Scientist: The binder, a nanobody, covers one face of the thiamine biosynthesis protein ThiS from Bacillaceae: neighbouring strands with greasy and charged side chains, the loops beside them, and the glycine-rich tail. Here are the two chains.
Target, ThiS: MKLKINGDVVQVPDALKSVKELLEHLKLNDQIIIAEVNEEIIQNEKQNNTQIKENDKIELVRFVGGG
Binder, starting design: EVQLQASGGGLVQPGGSLRLSCAASGITVSTNAMSWYRQAPGKQREVVATITRSGNTIYQDSVEGRFTISRDMAKNTVYLQMNSLKPEDTAVYFCNANKYYRGFKDYWGQGTQVTVSS

Modelled complex:
């Protein structure tokens, strides 16, 4: 499936279902990441339950110093 | 080359206000997440406020309701309005740009000192 991540179109496996799985795929699971899906900030505790789909607009922000 | 220049710090009384500015060049404030961090003596640098590319804002709990991050796209500048300042807000404040392109890249400005004291 195609996602728009931080303004760029990125191809990811269709098997990815959640924001947490996307972060693991991108190897960001050991960092403090704030995610927006379609301009809505996703609470960290909801990342595992927030689904992603074709053409979703995703913004990832990493915070330095916490990981 | 990316440059971020933070300014506007100073000495202020408790309850007072300051406005910090971060003038950016080589990077656009509207196409990157922009943050303010602070570092108090003997402590780790911590994020205080962030404005995302879409314009959403995120604050550390201890400053929410008192600090406001904003940006002026025409001036390519990010601001931190700090109201109701407390001695615990005393720190060096840093401007940060966070860019994701095949990985994260962070750009840092020089710090500006904020001191809150009677």
């Amino acid at each position: 499936m195609k996602l728009k991540i931080n303004g760029d179109v990125v191809q990811v496996p269709d098997a990815l279902k959640s924001v947490k799985e996307l972060l693991e795929h991108l190897k960001l699971n050991d960092q403090i990441i704030i995610a927006e899906v379609n301009e809505e900030i996703i609470q960290n505790e909801k990342q595992n339950n927030t689904q992603i789909k074709e053409n979703d607009k995703i913004e990832l922000v990493r915070f330095v110093g916490g990981g | 080359e990316v440059q971020l220049q933070a300014s506007g710090g100073g000495l202020v009384q408790p309850g007072g206000s300051l406005r910090l500015s971060c003038a950016a060049s080589g990077i656009t404030v509207s196409t990157n997440a922009m943050s303010w961090y602070r570092q108090a003596p003997g402590k780790q640098r911590e994020v205080v406020a962030t404005i995302t590319r879409s314009g959403n804002t995120i604050y550390q709990d201890s400053v929410e309701g008192r600090f406001t991050i904003s940006r002026d796209m025409a001036k390519n500048t990010v601001y931190l309005q700090m109201n109701s300042l407390k001695p615990e807000d005393t720190a060096v404040y840093f401007c940060n740009a966070n860019k994701y392109y095949r990985g994260f890249k962070d750009y840092w400005g020089q710090g500006t000192q904020v001191t809150v004291s009677s």
Which residues matter at the outset?

Colleague: Binder numbers simply count along the chain, not by an antibody scheme. In CDR3, F104 sits in a patch of target L28, I33, L60, V61 and R62, while D106 forms a salt bridge with target R62. In CDR2, T52, S54 and N56 hydrogen-bond to target E36, and I58 rests against target I34 and I41. Framework V47 and W108 cover target F63 and V64. All of this is computed: the structures are models, and every outcome is a prediction drawn from them, not a measurement. The starting design is the first reference.

Scientist: Take the mutant I58D+N98K. I58 touches target I34 and I41, and N98 hydrogen-bonds to the backbone of target R62. What happens?

Colleague: Predicted binding is reduced, so the reference stays. The model gives no pose reliable enough to read new contacts from. A likely reason is charge: D58 would put an acid among greasy residues, and K98 would bring a second positive charge to R62. The pair can't be split.

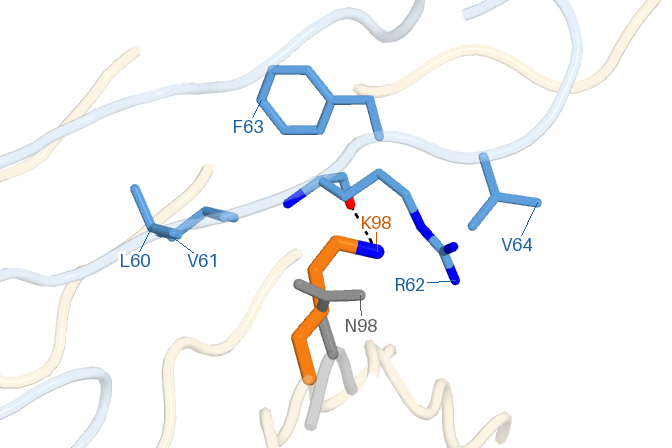
The N98K swap, with the old side chain in gray, the new one in orange and target residues L60, V61, R62, F63 and V64 in blue. Throughout, dashed lines are the polar contacts of just the one model drawn; the discussion ignores those that don't recur across predictions.

Scientist: Next, N56Y+K105R on the same reference. N56 hydrogen-bonds to target E36 and to the backbone of E39, and also touches I41. K105 only grazes R62.

Colleague: This mutant is predicted to be deleterious, and it is not kept. Y56 still covers target I41 but makes neither hydrogen bond, and neighbouring I58 loses its own contact with I41. R105 grazes R62 just as the lysine does. The lost polar contacts probably outweigh whatever the larger ring offers.

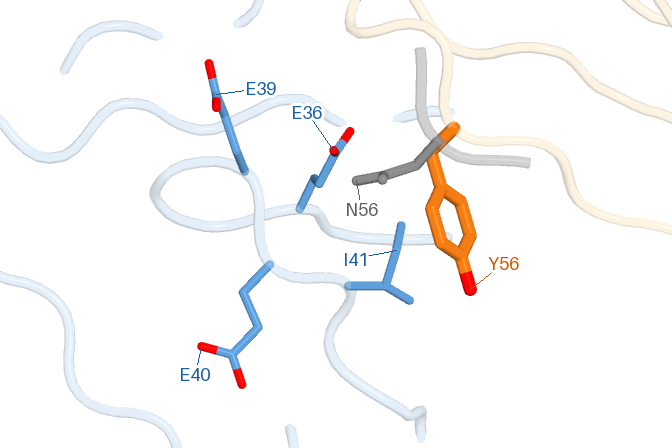
The N56Y swap, shown with target residues E36, E39, E40 and I41.

Scientist: What about two CDR1 swaps, V29I+N32Y? Neither old residue has a steady contact with the target.

Colleague: Predicted binding is unchanged, and the reference stays. Neither new side chain reaches the target. Y100 shifts its contacts from N6 towards L28 and L60, and Q44 gains G66, but this rearrangement brings no predicted gain.

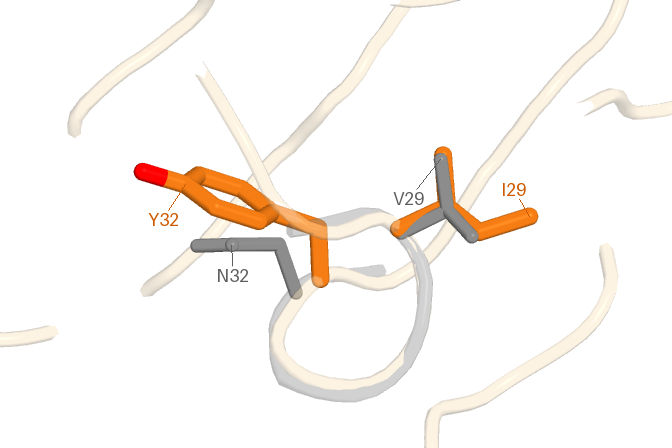
The V29I and N32Y swaps in CDR1, with no target residue close enough to be drawn.

Scientist: Now CDR3: Y100N+Y101E. Y100 lies against target I5 and N6, and Y101 brushes D8.

Colleague: The swaps are predicted to be neutral together, so they are not carried forward. N100 keeps N6 but loses I5, and E101 has no steady contact. F104 lets go of I33 and V61, while its backbone gains a hydrogen bond to R62. That gain may offset some of the loss, but the contacts don't settle it.

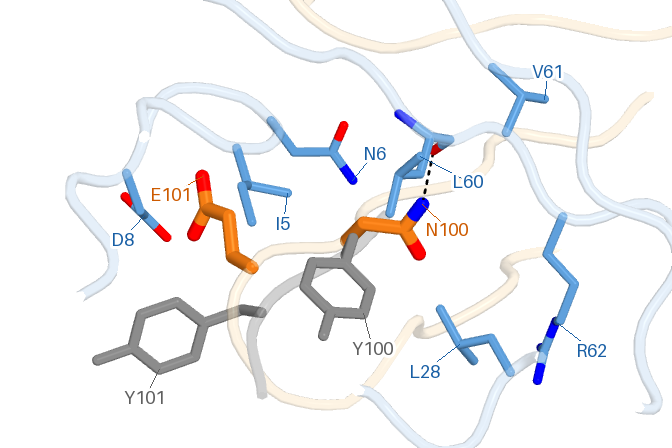
The Y100N and Y101E swaps, shown with target residues I5, N6, D8, L28, L60, V61 and R62.

Scientist: And R53A+Y100H? R53 hydrogen-bonds to the backbone of target N6 and lies along N6 and E59; Y100 again starts on I5 and N6.

Colleague: Again there is no predicted change, and the reference holds. A53 has only a backbone hydrogen bond to E59, and H100 barely reaches N6. Both side chains give up contact at no predicted cost, which the contacts don't explain.

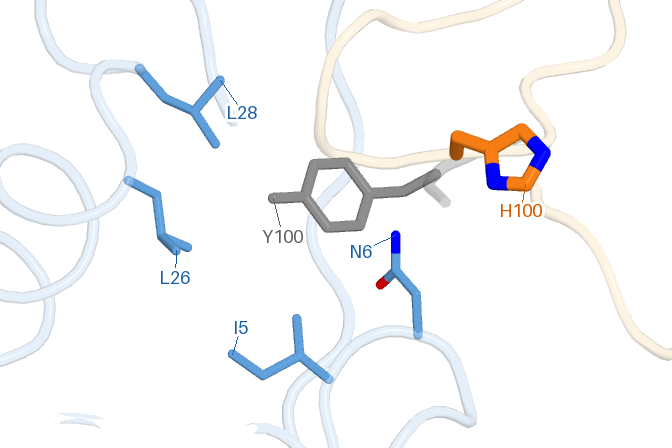
The Y100H swap, shown with target residues I5, N6, L26 and L28.

Scientist: Consider S35N+F104Y. S35 grazes target F63, while F104 fills the patch of L28, I33, L60, V61 and R62.

Colleague: The pair is predicted to be harmless, no better and no worse, so the reference is unchanged. Y104 hydrogen-bonds to R62 and still lies against it, but leaves the other four residues. N35 grazes V61 as well as F63. The new polar contact may compensate for the lost greasy ones.

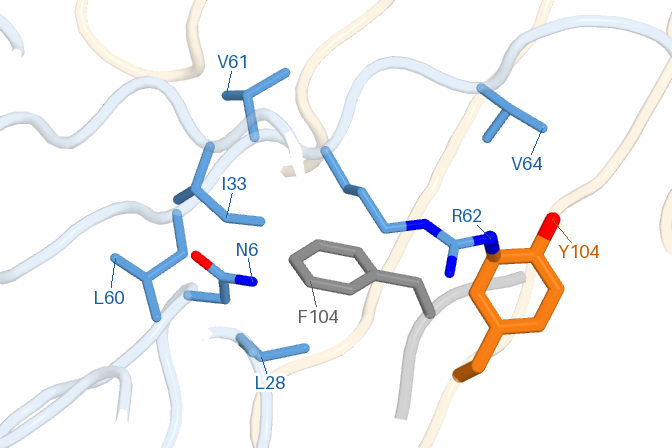
The F104Y swap, shown with target residues N6, L28, I33, L60, V61, R62 and V64.

Scientist: Then T52Y+F104E. T52 has one hydrogen bond, to target E36, and F104 has its full set of greasy contacts.

Colleague: The modelled interaction gets stronger, and this mutant becomes the reference. Y52 hydrogen-bonds to the backbone of I34 and covers E36, I41, E59 and V61. E104 touches nothing steadily. The broad aromatic ring at 52 is a plausible source of the gain, though the two swaps were never separated.

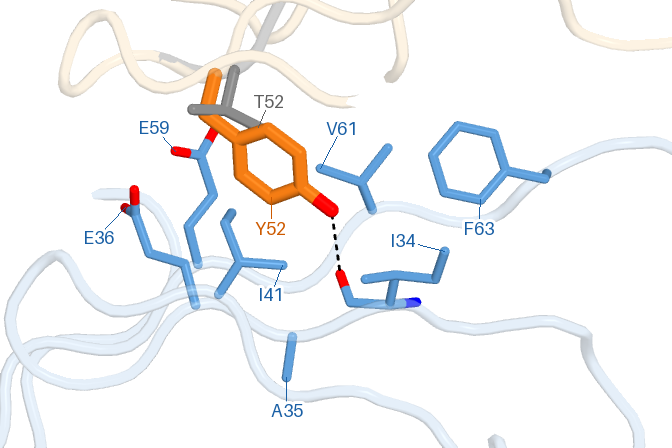
The T52Y swap, shown with target residues I34, A35, E36, I41, E59, V61 and F63.

Scientist: From that new reference, try Y100R+E104F. Y100 now touches target L28, Q31 and R62; E104 touches nothing steadily.

Colleague: Predicted binding is weaker, and the reference stays. F104 regains L28, I33 and R62, but R100 only grazes N6, and N98 loses V61. Restoring the phenylalanine is evidently not enough in this pairing, perhaps because the tyrosine's broad contact is gone.

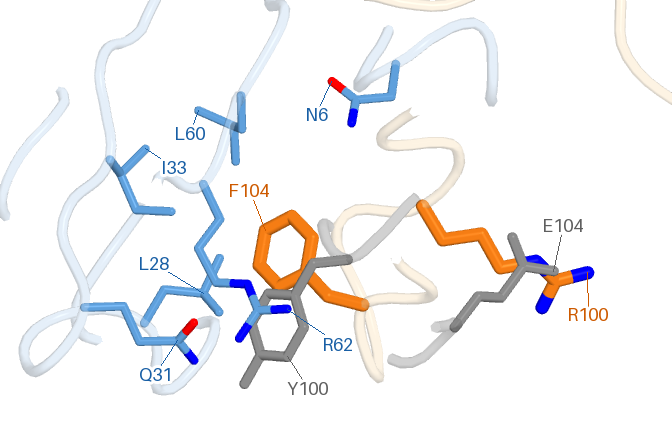
The Y100R and E104F swaps, with the old binder laid onto the new pose and target residues N6, L28, Q31, I33, L60 and R62 drawn.

Scientist: Keep Y100 and try Y101S+E104F instead? In the reference, Y101 lies against target I5, N6 and L60.

Colleague: That is predicted to be harmful too, so nothing moves forward. F104 recovers all five of its original contacts, yet S101 merely brushes D8. The small serine can't replace the tyrosine's greasy contact, which may be why the trade fails here.

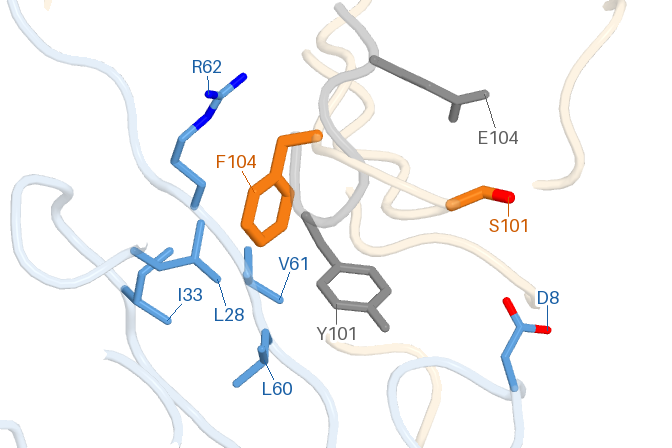
The Y101S and E104F swaps, with the old binder laid onto the new pose and target residues D8, L28, I33, L60, V61 and R62 drawn.

Scientist: What of Y101A+D106S? Y101 has those same contacts, and D106 now only grazes target R62 and V64.

Colleague: Predicted binding is reduced by a wide margin, and the reference remains. There is no dependable pose to read. Losing an aromatic ring and a negative charge near R62 could both hurt, but their shares are unknown.

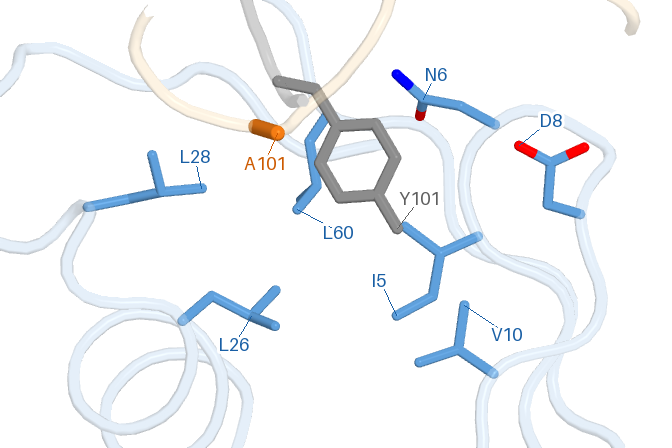
The Y101A swap, shown with target residues I5, N6, D8, V10, L26, L28 and L60.

Scientist: Now four swaps at once: N98Q+Y100R+Y101S+E104F. N98 holds the backbone of target R62 and touches V61; the other three start as before.

Colleague: Predicted binding is improved, and this mutant becomes the reference. Q98 keeps the hydrogen bond to the R62 backbone and lies against R62 itself. R100 rests on N6, S101 grazes D8, and F104 covers its whole patch again. The longer Q98 may help CDR3 settle, but the set can't be divided, so no single swap earns the credit.

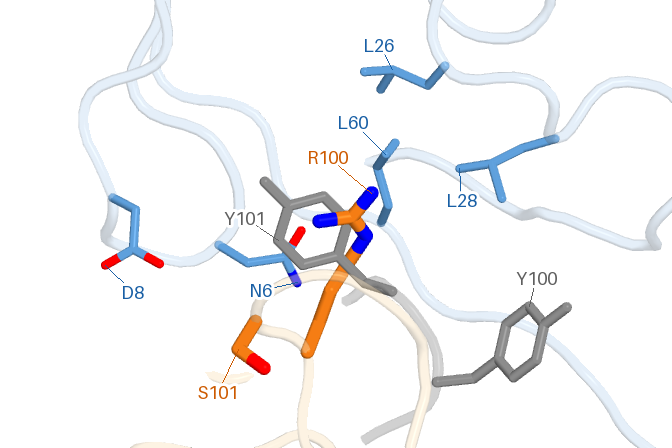
The Y100R and Y101S swaps, with the old binder laid onto the new pose and target residues N6, D8, L26, L28 and L60 drawn.

Scientist: On this reference, how does R53H+F104L fare? R53 forms a salt bridge with target E59 and hydrogen-bonds to the N6 backbone; F104 fills its patch.

Colleague: The modelled interaction gets much weaker, so the reference stays. H53 barely meets E59, although R100 picks up a salt bridge there. L104 keeps L28 and R62, with a backbone hydrogen bond to R62, but misses I33, L60 and V61. Leucine is smaller and lacks the ring, which fits the loss.

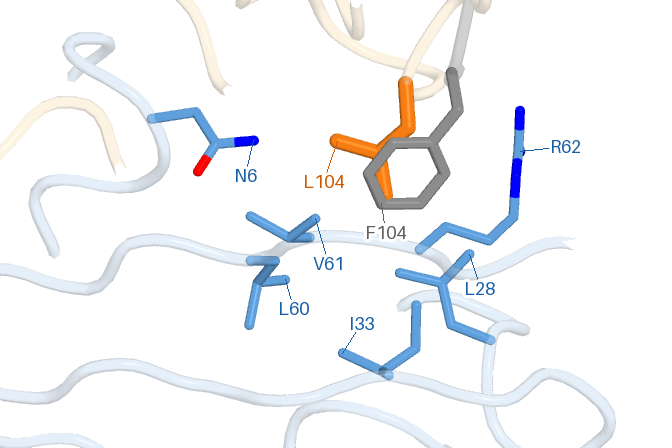
The F104L swap, shown with target residues N6, L28, I33, L60, V61 and R62.

Scientist: And N56Y+F104K? N56 still has its hydrogen bonds to target E36 and the E39 backbone, and F104 its five contacts.

Colleague: This one is predicted to be strongly deleterious, and it is dropped. No trustworthy pose comes out. K104 would put a positive charge in a largely greasy patch beside R62, a likely problem, though N56Y may contribute.

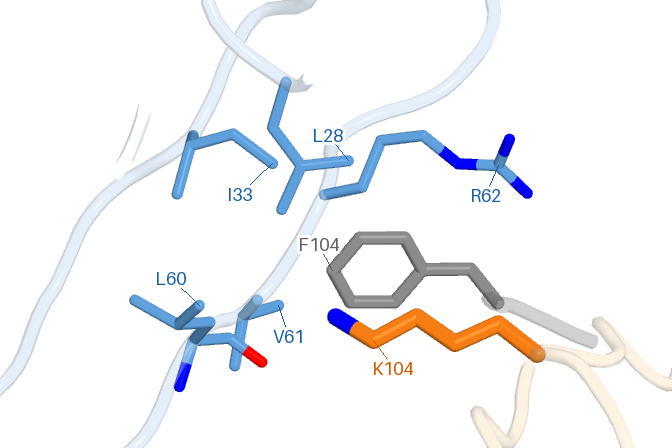
The F104K swap, with the mutant laid onto the earlier design's pose and target residues L28, I33, L60, V61 and R62 drawn.

Scientist: Then N32Y+K105I, where neither old residue touches the target steadily?

Colleague: The pair is predicted to be beneficial and becomes the reference. Neither new side chain makes a steady contact either. The one gain is R100 reaching L60, which hardly explains the result; any effect of the swaps would have to be indirect.

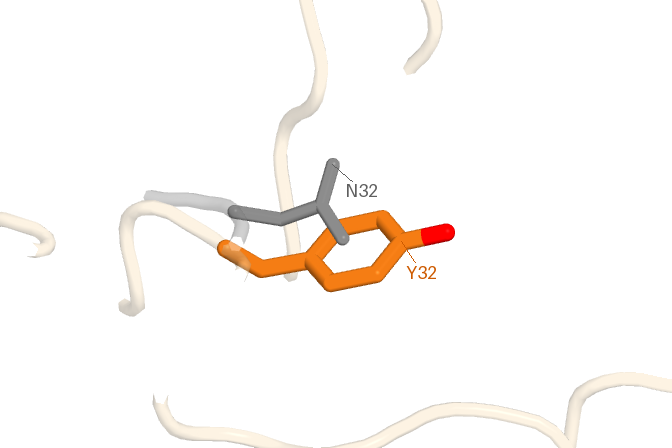
The N32Y swap in CDR1, with no target residue close enough to be drawn.

Scientist: V29I+T31N also sits away from the target. Does it matter?

Colleague: Predicted binding stays level, and the reference is kept. I29 and N31 remain out of contact. A backbone hydrogen bond between R45 and target G66 appears, without a predicted benefit.

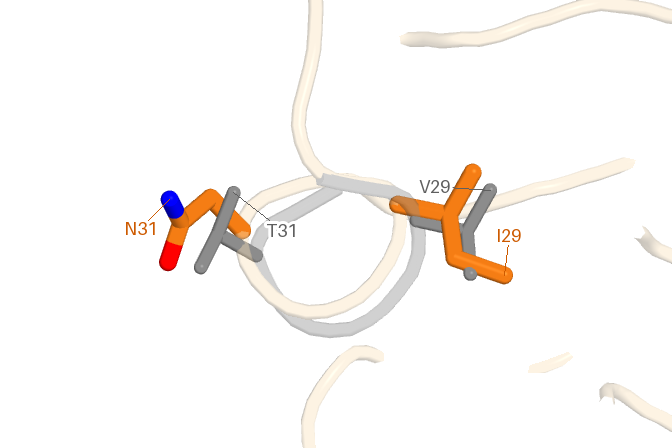
The V29I and T31N swaps in CDR1, with no target residue close enough to be drawn.

Scientist: And T50S+R100G? T50 rests on target F63, and R100 on N6 and L60.

Colleague: Predicted binding is far weaker, so the reference stands. S50 still meets F63. G100 has only a backbone hydrogen bond to N6, while I58 loses I34 and F104 loses V61. Glycine has no side chain to cover L60, which may matter, but T50S came with it.

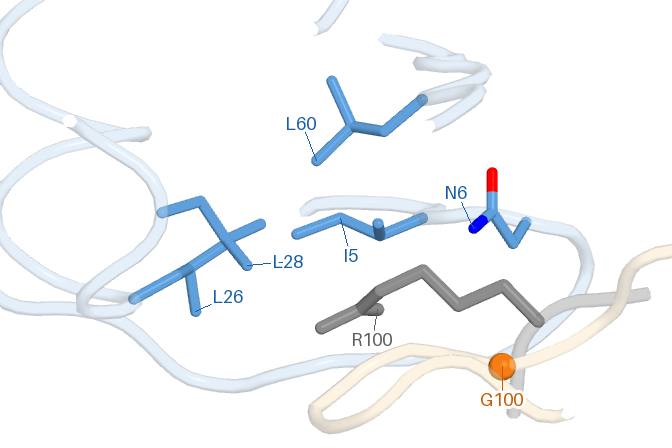
The R100G swap, shown with target residues I5, N6, L26, L28 and L60.

Scientist: So which design finishes best?

Colleague: The N32Y+K105I mutant, which also carries T52Y, N98Q, Y100R and Y101S. Its predicted binding is far stronger than the starting design's.
Final binder: EVQLQASGGGLVQPGGSLRLSCAASGITVSTYAMSWYRQAPGKQREVVATIYRSGNTIYQDSVEGRFTISRDMAKNTVYLQMNSLKPEDTAVYFCNAQKRSRGFIDYWGQGTQVTVSS

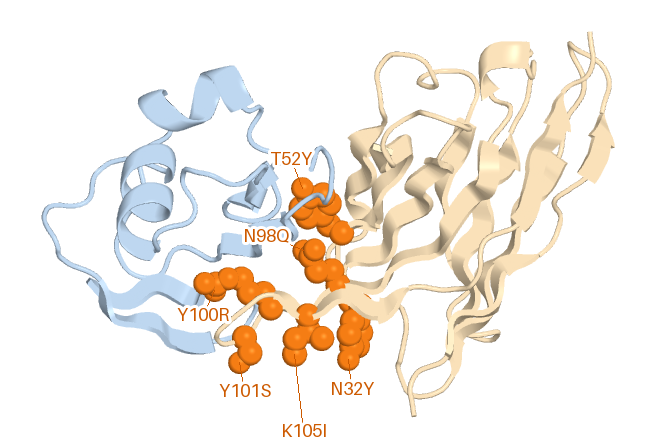
The whole final complex, with the target in pale blue, the binder in pale orange and the side chains that differ from the start as orange spheres.

Scientist: What does this target want from a binder?

Colleague: The predictions favor a large aromatic at 52, spanning target I34, E36, I41 and V61, and a greasy residue at 58 against I34, I41 and F63. At 56, they favor a small polar side chain that can hold E36 and the E39 backbone; both mutants with tyrosine there lose. At 98, an uncharged polar residue suits the R62 backbone.

Scientist: And the rest of CDR3?

Colleague: It works as a set. F104 fills the L28, I33, L60, V61 and R62 patch in the final design, yet tyrosine was neutral in one pair and glutamate was tolerated beside Y52. Leucine and lysine appear only in much weaker pairs. R100 and S101 do well only in the combination with Q98 and F104. Keeping D106 near R62 looks prudent, as does R53 near E59, though alanine at 53 was once neutral.

Scientist: What should be avoided?

Colleague: Acid in the greasy I34 and I41 area, extra positive charge crowding R62, and glycine at 100, always remembering that these swaps were tested in company. V29I looks neutral in both its pairs. N32Y is neutral in one pair and helpful in another, so residues away from the contact surface deserve testing, but not a confident explanation.